The target is a KEOPS complex subunit from Candidatus Thermoplasmatota, or possibly one domain of it.

Target sequence: MRSAVIEIEFEERKDLDIIFRSVKPEVEKEIPKTKVSIEKIDNKMMILRIESKDTSSLRAACNSFLRWIETARSVKEVIEVEDN

Starting binder, a nanobody (VHH) numbered sequentially along its chain: QVQLVESGGGSVQAGGSLRLSCAASGQTSNIAVMGWFRQAPGKEREGVAALSTDGDWIYYADSVKGRFTVSLDNAKNTVYLQMNSLKPEDTALYYCAASTIYQRNQYEPEDYNYWGQGTQVTVSA

Here is the predicted structure of the unmutated complex.
Amino acid sequence: MRSAVIEIEFEERKDLDIIFRSVKPEVEKEIPKTKVSIEKIDNKMMILRIESKDTSSLRAACNSFLRWIETARSVKEVIEVEDN
Amino acid sequence: QVQLVESGGGSVQAGGSLRLSCAASGQTSNIAVMGWFRQAPGKEREGVAALSTDGDWIYYADSVKGRFTVSLDNAKNTVYLQMNSLKPEDTALYYCAASTIYQRNQYEPEDYNYWGQGTQVTVSA
């Protein structure tokens, strides 16, 4: 399993809520080999967690989700790769 | 910190109805999903119904579809479970649950990080 954690910081809660709601339909889609979750923290941060069976699936999912949230005001990313 | 308090449990005869309520208090603004689980004696806790707090997603277990309705009053931070056409096999301890995390297939106990104390529902033949 390979995984990534993407943290996105917003200046205003309103922008957080809009982006969070916009991403939810994509989280509901069945994505082969991949699990995705999103979470809101402290009225200003969204955390996107992606787990994929292999690196190519992880890269594709990360790129897809980042493309959809690319207009976020302030983006902070932490990408972790796990081999176990 | 989120606290969940259930009410509305009780005993009814088969074919009857009950309405469960669950009020959320504390830091409720980041709750993404609220729902109901149940546990019958000797069985594992199972998902019954859940919904996202913005209304875009609703889940029902196959065993309750068409009989149970989950709904949310955002102004009161209260989720409801209307249970109609009750059967003896619906007898269980019913738990309210909430999560700050949103994901697909959110119907396992491990997917929820806040829990109520449970309210007993007993359906007699």

All structures and binding outcomes described here are computational predictions, and none has been measured.

Trial 1 changes the binder's Thr100 to Ile in CDR3, and the variant ranks far worse than the starting design. Threonine rests against Glu39, on a target strand, and forms a hydrogen bond with it. Isoleucine is similarly branched but has no hydroxyl, so it probably leaves the carboxylate without a partner. The variant cannot be placed reliably on the target.

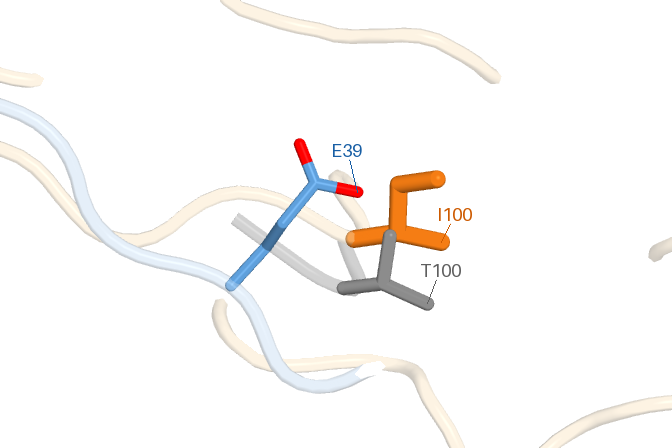
Thr100 to Ile beside target Glu39, with the old side chain in gray, the new one in orange and target residues in blue. The close-ups each come from a single predicted structure, whose polar contacts are dashed; the text counts only contacts that most of the models share.

Trial 2 combines Thr100 to Ser with Tyr107 to Arg, both in CDR3, and scores below the starting design. Serine keeps a hydroxyl but lacks the methyl group that may help threonine fit against target Glu39. Tyr107 has no consistent contact with the target to lose. The variant's binding mode is uncertain, and neither swap can be singled out.

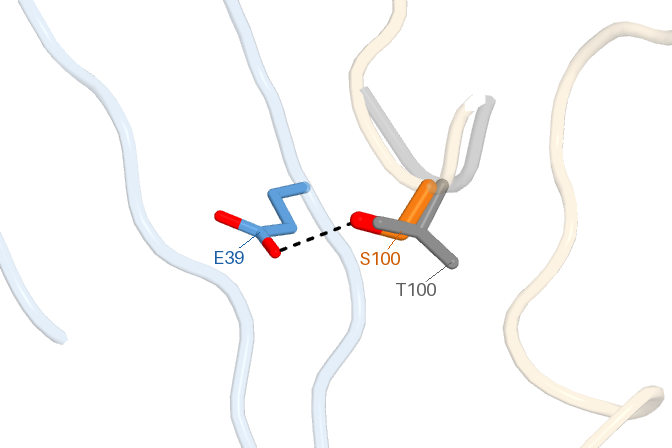
Thr100 to Ser, shown with target Glu39.

Trial 3 pairs Gln103 to Thr with Arg104 to Asn in CDR3, which the calculation strongly disfavors. The glutamine lies against target Ser37, and the arginine against target Glu28 and Glu30. Shortening both side chains and removing a positive charge beside these acids may weaken the loop's hold, although no dependable model of the complex emerges to confirm it.

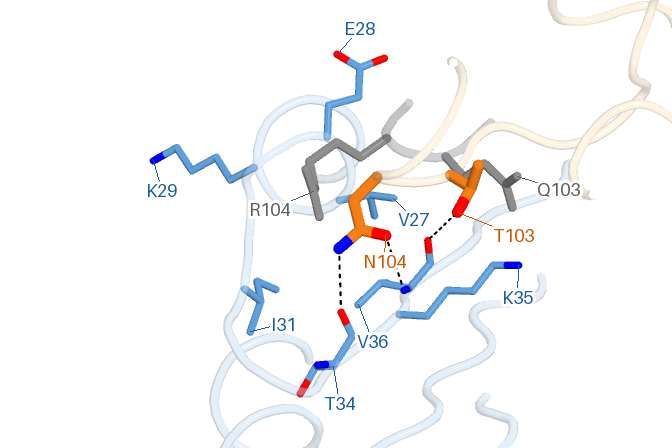
Gln103 to Thr and Arg104 to Asn, with target residues including Val27, Glu28, Lys29 and Val36.

In trial 4, Asp54 to Ser in CDR2 and Arg104 to Lys in CDR3 together rank worse than the starting design. Serine cannot reproduce the aspartate's salt bridge to Lys24 on a target helix. Lysine retains the charge near target Glu28 and Glu30, but not arginine's broad, flat tip. Either loss could matter, and the variant's position on the target is unresolved.

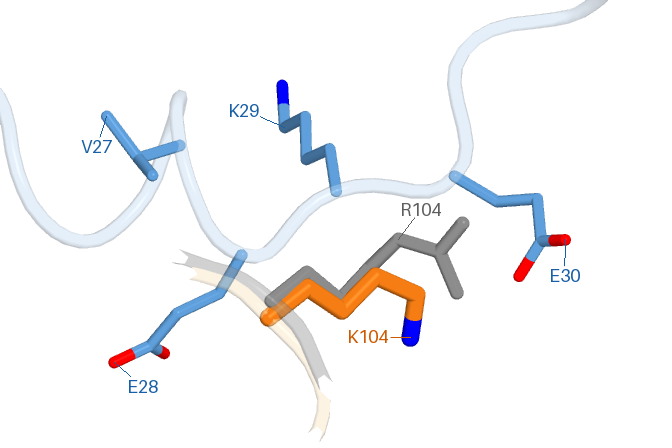
Arg104 to Lys, shown with target Val27, Glu28, Lys29 and Glu30.

Trial 5 changes Ser29 to Glu in CDR1. It scores above the starting design and becomes the best design so far. Both residues form a hydrogen bond to target Arg13 through their own backbone, so the contacts do not explain the gain. A negative charge near the arginine may help at longer range, though no salt bridge appears.

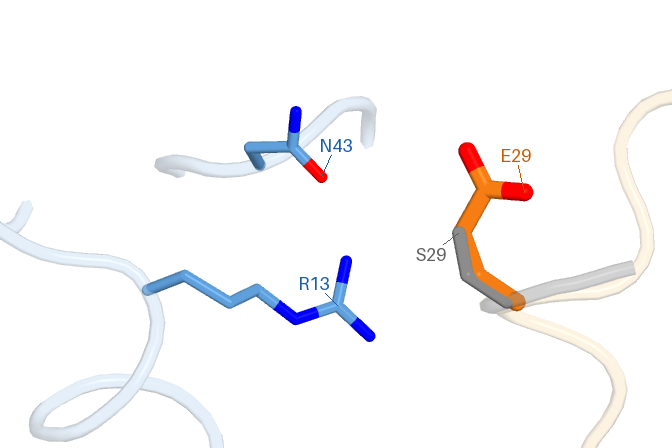
Ser29 to Glu, shown with target Arg13 and Asn43.

Trial 6 adds Gln103 to Lys and Asn113 to Gln in CDR3. The calculation favors the pair, and both swaps are carried forward with Glu29. Lysine lies against target Ser37, as glutamine did, while Gln113 just grazes target Glu39, where asparagine had no lasting contact. The binder's Tyr102 also gains side-chain contact with target Ile38. The loop may sit more snugly along the strand, but the credit cannot be assigned to either swap.

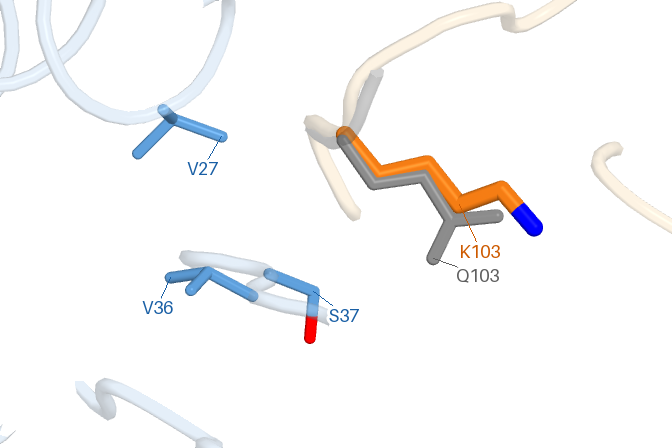
Gln103 to Lys, shown with target Val27, Val36 and Ser37.

In trial 7, Glu29 to Ser and Asn30 to Ser in CDR1 score far below the best design so far. Asn30 rests against target Lys40 and forms hydrogen bonds with Arg13 and the backbone of Lys40 and Asp42. Ser30 only brushes the latter two residues, while Ser29 bonds to target Asn43 in place of Arg13. Serine is plausibly too short to replace the asparagine amide, though the pair also undoes a favored swap at position 29.

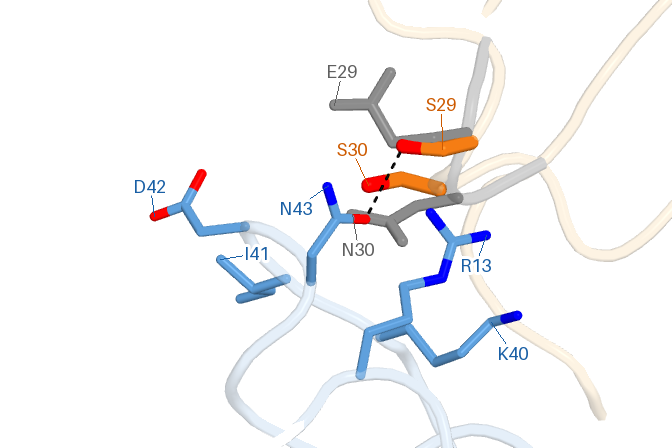
Glu29 to Ser and Asn30 to Ser, with target Arg13 and the stretch from Lys40 to Asn43.

Trial 8 makes the single swap Asn30 to Tyr, leaving the binder much less likely to bind, by the model. Tyrosine lies against target Asp42 and Asn43 and bonds to their backbone, but gives up Arg13 and Lys40. The binder's Glu29 also loses its bond to Arg13. The bulky ring appears to pull CDR1 away from that arginine, and a new salt bridge from binder Asp56 to target Lys24 does not compensate.

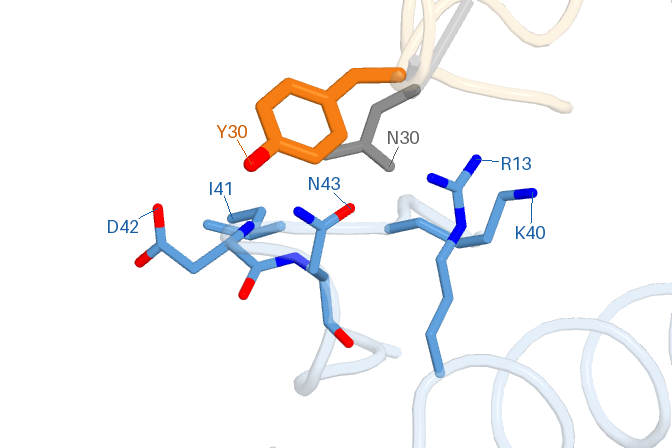
Asn30 to Tyr, shown with target Arg13, Lys40, Ile41, Asp42 and Asn43.

Trial 9, Asp56 to Trp in CDR2, ranks worse than the best design so far. The aspartate's salt bridge with target Arg21 gives way to ring contacts with target Pro25 and Glu28. In CDR1, Asn30 also loses its bond to the backbone of target Lys40. Added surface seems a poor substitute for a complementary charge beside the basic part of this helix.

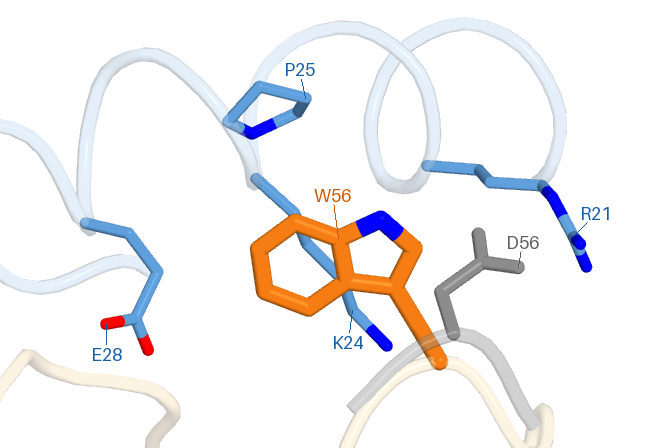
Asp56 to Trp, shown with target Arg21, Lys24, Pro25 and Glu28.

Trial 10 changes Ser52 to Gly in CDR2. The variant is more likely to bind, by the model, and becomes the best design so far. Serine's hydrogen bond to target Lys24 disappears, and glycine makes no sustained contact. Meanwhile, binder Asp56 moves its salt bridge from target Arg21 to Lys24. Removing the side chain may give the loop room or flexibility to offer the lysine a charged partner in place of a neutral one.

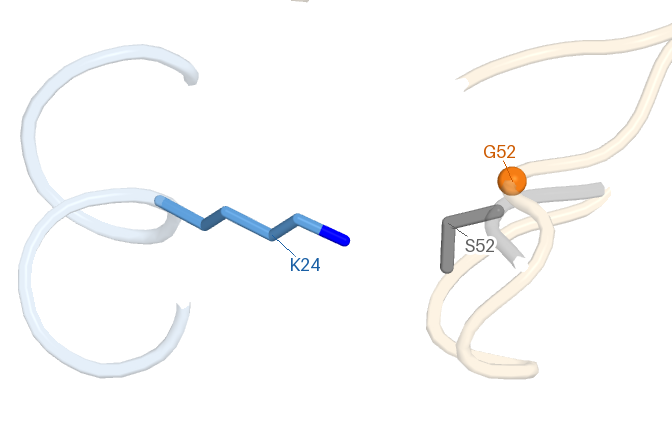
Ser52 to Gly, shown with target Lys24.

With Tyr102 to Arg in CDR3, trial 11 falls far below the best design so far. Tyrosine nestles against target Lys24, Val27, Glu28 and Ile38, forms a hydrogen bond with Glu28, and pairs backbone to backbone with Ile38. Arginine keeps that pairing and the Lys24 contact and makes a salt bridge to Glu28, but no longer fits against Val27 and Ile38. Binder Asp56 also ends up against Lys24 and close to the like-charged Glu28. Nonpolar contact between helix and strand appears to matter more here than an extra ion pair.

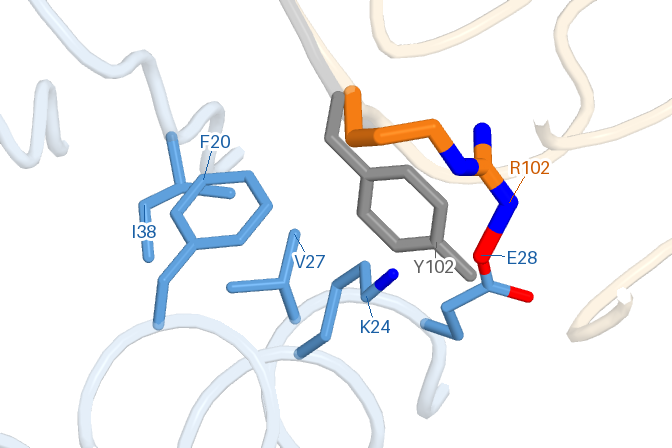
Tyr102 to Arg, shown with target Phe20, Lys24, Val27, Glu28 and Ile38.

Trial 12 changes Asp56 to Asn in CDR2 and is strongly disfavored by the calculation. The salt bridge with target Lys24 is lost, and asparagine finds no regular partner. Because the two side chains are almost the same shape, the result points to the negative charge as the useful feature.

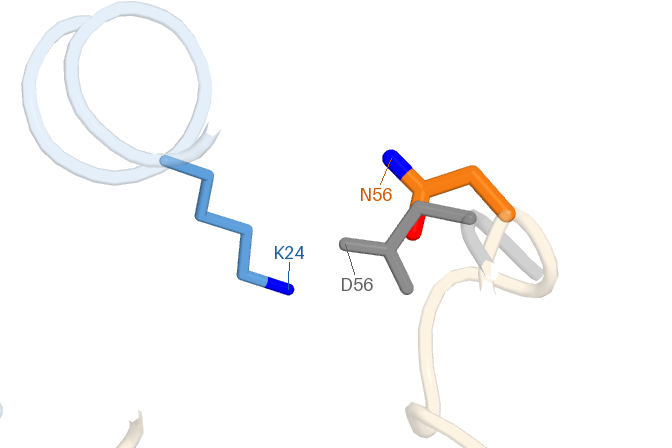
Asp56 to Asn, shown with target Lys24.

Trial 13 repeats Asn30 to Tyr, now in the design carrying Gly52, and again ranks far worse. This time tyrosine leans on target Lys40 and Asn43 and bonds to both the side chain and backbone of Asn43. Asparagine's bonds to Arg13 and to the backbone of Lys40 and Asp42 are gone, as is the bond from binder Glu29 to Arg13. The recurring loss of Arg13 suggests that it is an important anchor for CDR1.

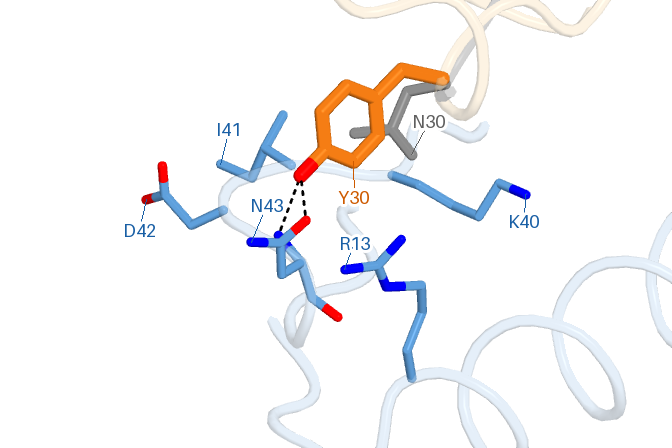
Asn30 to Tyr, with target Arg13 and residues Lys40 through Asn43.

Trial 14 combines Asp56 to Glu in CDR2 with Arg104 to Thr in CDR3, and scores far below the best design so far. Glutamate preserves the charge that pairs with target Lys24, but its extra length may alter the fit. Threonine has neither the reach nor the charge of Arg104, which by now bonds to the backbone of target Glu28 and forms a salt bridge with Glu30. No trustworthy placement is found, and the two effects cannot be separated.

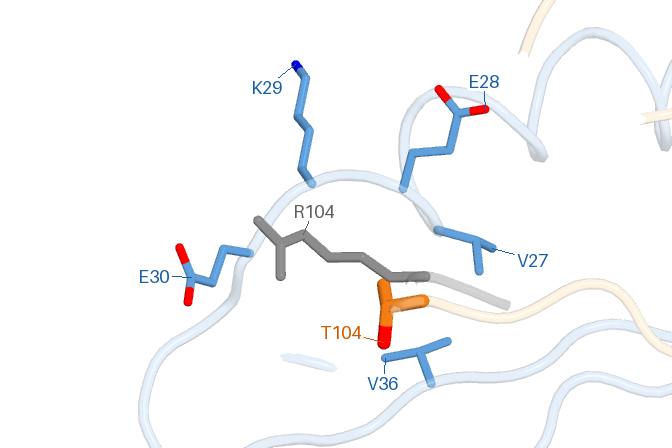
Arg104 to Thr, shown with target Val27, Glu28, Lys29, Glu30 and Val36.

The calculation disfavors trial 15, which pairs Glu29 to Thr in CDR1 with Arg104 to Ser in CDR3. Thr29 retains the backbone hydrogen bond to target Arg13. Ser104 still touches target Glu28, but loses the bond to its backbone and all contact with Glu30. The visible losses are at position 104, although removing the charge at position 29 may also contribute.

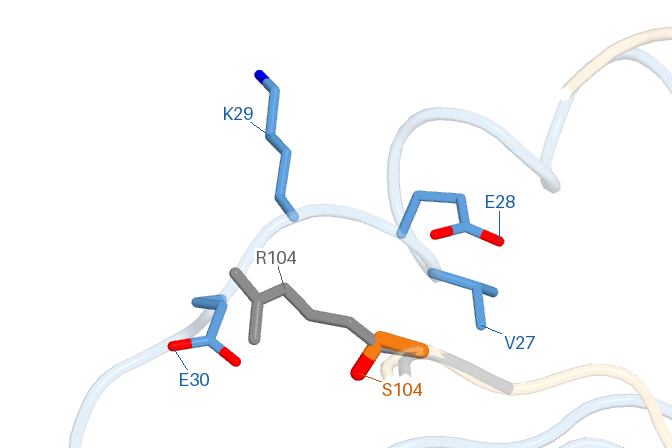
Arg104 to Ser, shown with target Val27, Glu28, Lys29 and Glu30.

Trial 16, Tyr102 to Asp in CDR3, ranks far worse than the best design so far. The variant has no well-defined position on the target, so its contacts are unknown. A short, charged side chain would be expected to cover target Val27 and Ile38 poorly, and it could repel Glu28.

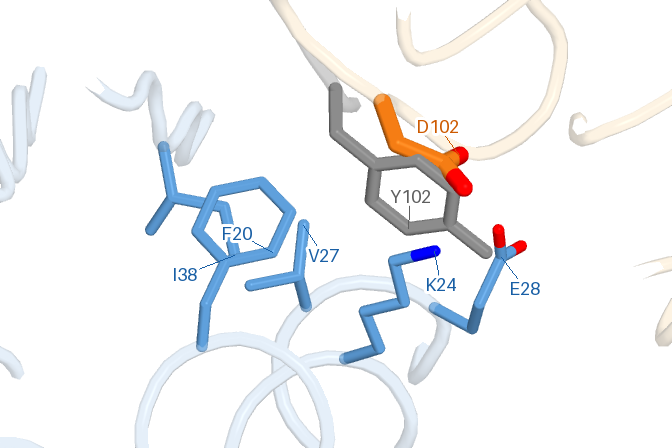
Tyr102 to Asp, laid onto the earlier design's pose, with target Phe20, Lys24, Val27, Glu28 and Ile38.

Trial 17 changes Tyr102 to Trp, ranks about level with the best design so far, and is not carried forward. Tryptophan keeps the contacts with target Lys24, Val27, Glu28 and Ile38, along with the backbone pairing to Ile38. Its side chain bonds to the backbone of Lys24, whereas tyrosine bonds to Glu28. Either aromatic ring seems able to fill this site.

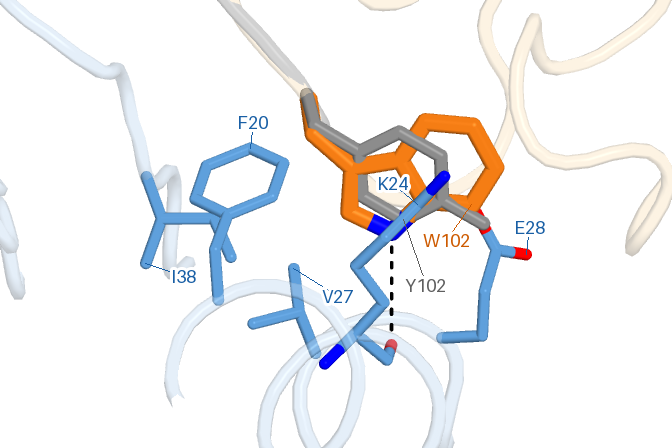
Tyr102 to Trp, shown with target Phe20, Lys24, Val27, Glu28 and Ile38.

The best design overall is that of trial 10, carrying Ser29 to Glu, Ser52 to Gly, Gln103 to Lys and Asn113 to Gln. It ranks far better than the starting design, and its interface is predicted with confidence.

Final sequence: QVQLVESGGGSVQAGGSLRLSCAASGQTENIAVMGWFRQAPGKEREGVAALGTDGDWIYYADSVKGRFTVSLDNAKNTVYLQMNSLKPEDTALYYCAASTIYKRNQYEPEDYQYWGQGTQVTVSA

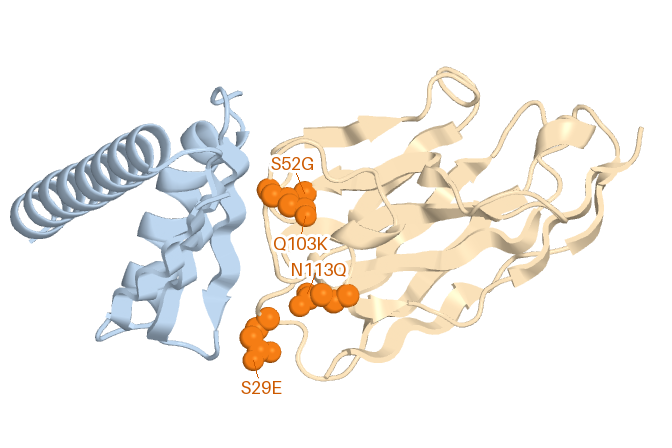
The final complex, with the target in pale blue, the binder in pale orange and side chains that differ from the start as orange spheres.

Against this target, the predictions favor an aromatic residue, tyrosine or tryptophan, at binder position 102, covering target Val27 and Ile38 while its backbone pairs with the strand. Around it, CDR3 does best with a hydroxyl-bearing Thr100 at target Glu39, which binder Ile101 also contacts, and a long, basic Arg104 at target Glu28 and Glu30. The evidence for Arg104 comes only from paired swaps, as does that for Lys103 and Gln113.

In CDR2, the predictions favor acidic side chains facing target Arg21 and Lys24, with Asp54 bridging both, Asp56 bridging the lysine, and glycine at position 52. In CDR1, they favor glutamate at position 29 and a compact amide at position 30 that reaches target Arg13 and the backbone of Lys40 and Asp42. The changes to avoid, by the model, are charged replacements for the ring at 102, loss of the charge at 56, a nonpolar residue at 100, and a bulky ring at 30 that draws CDR1 away from target Arg13.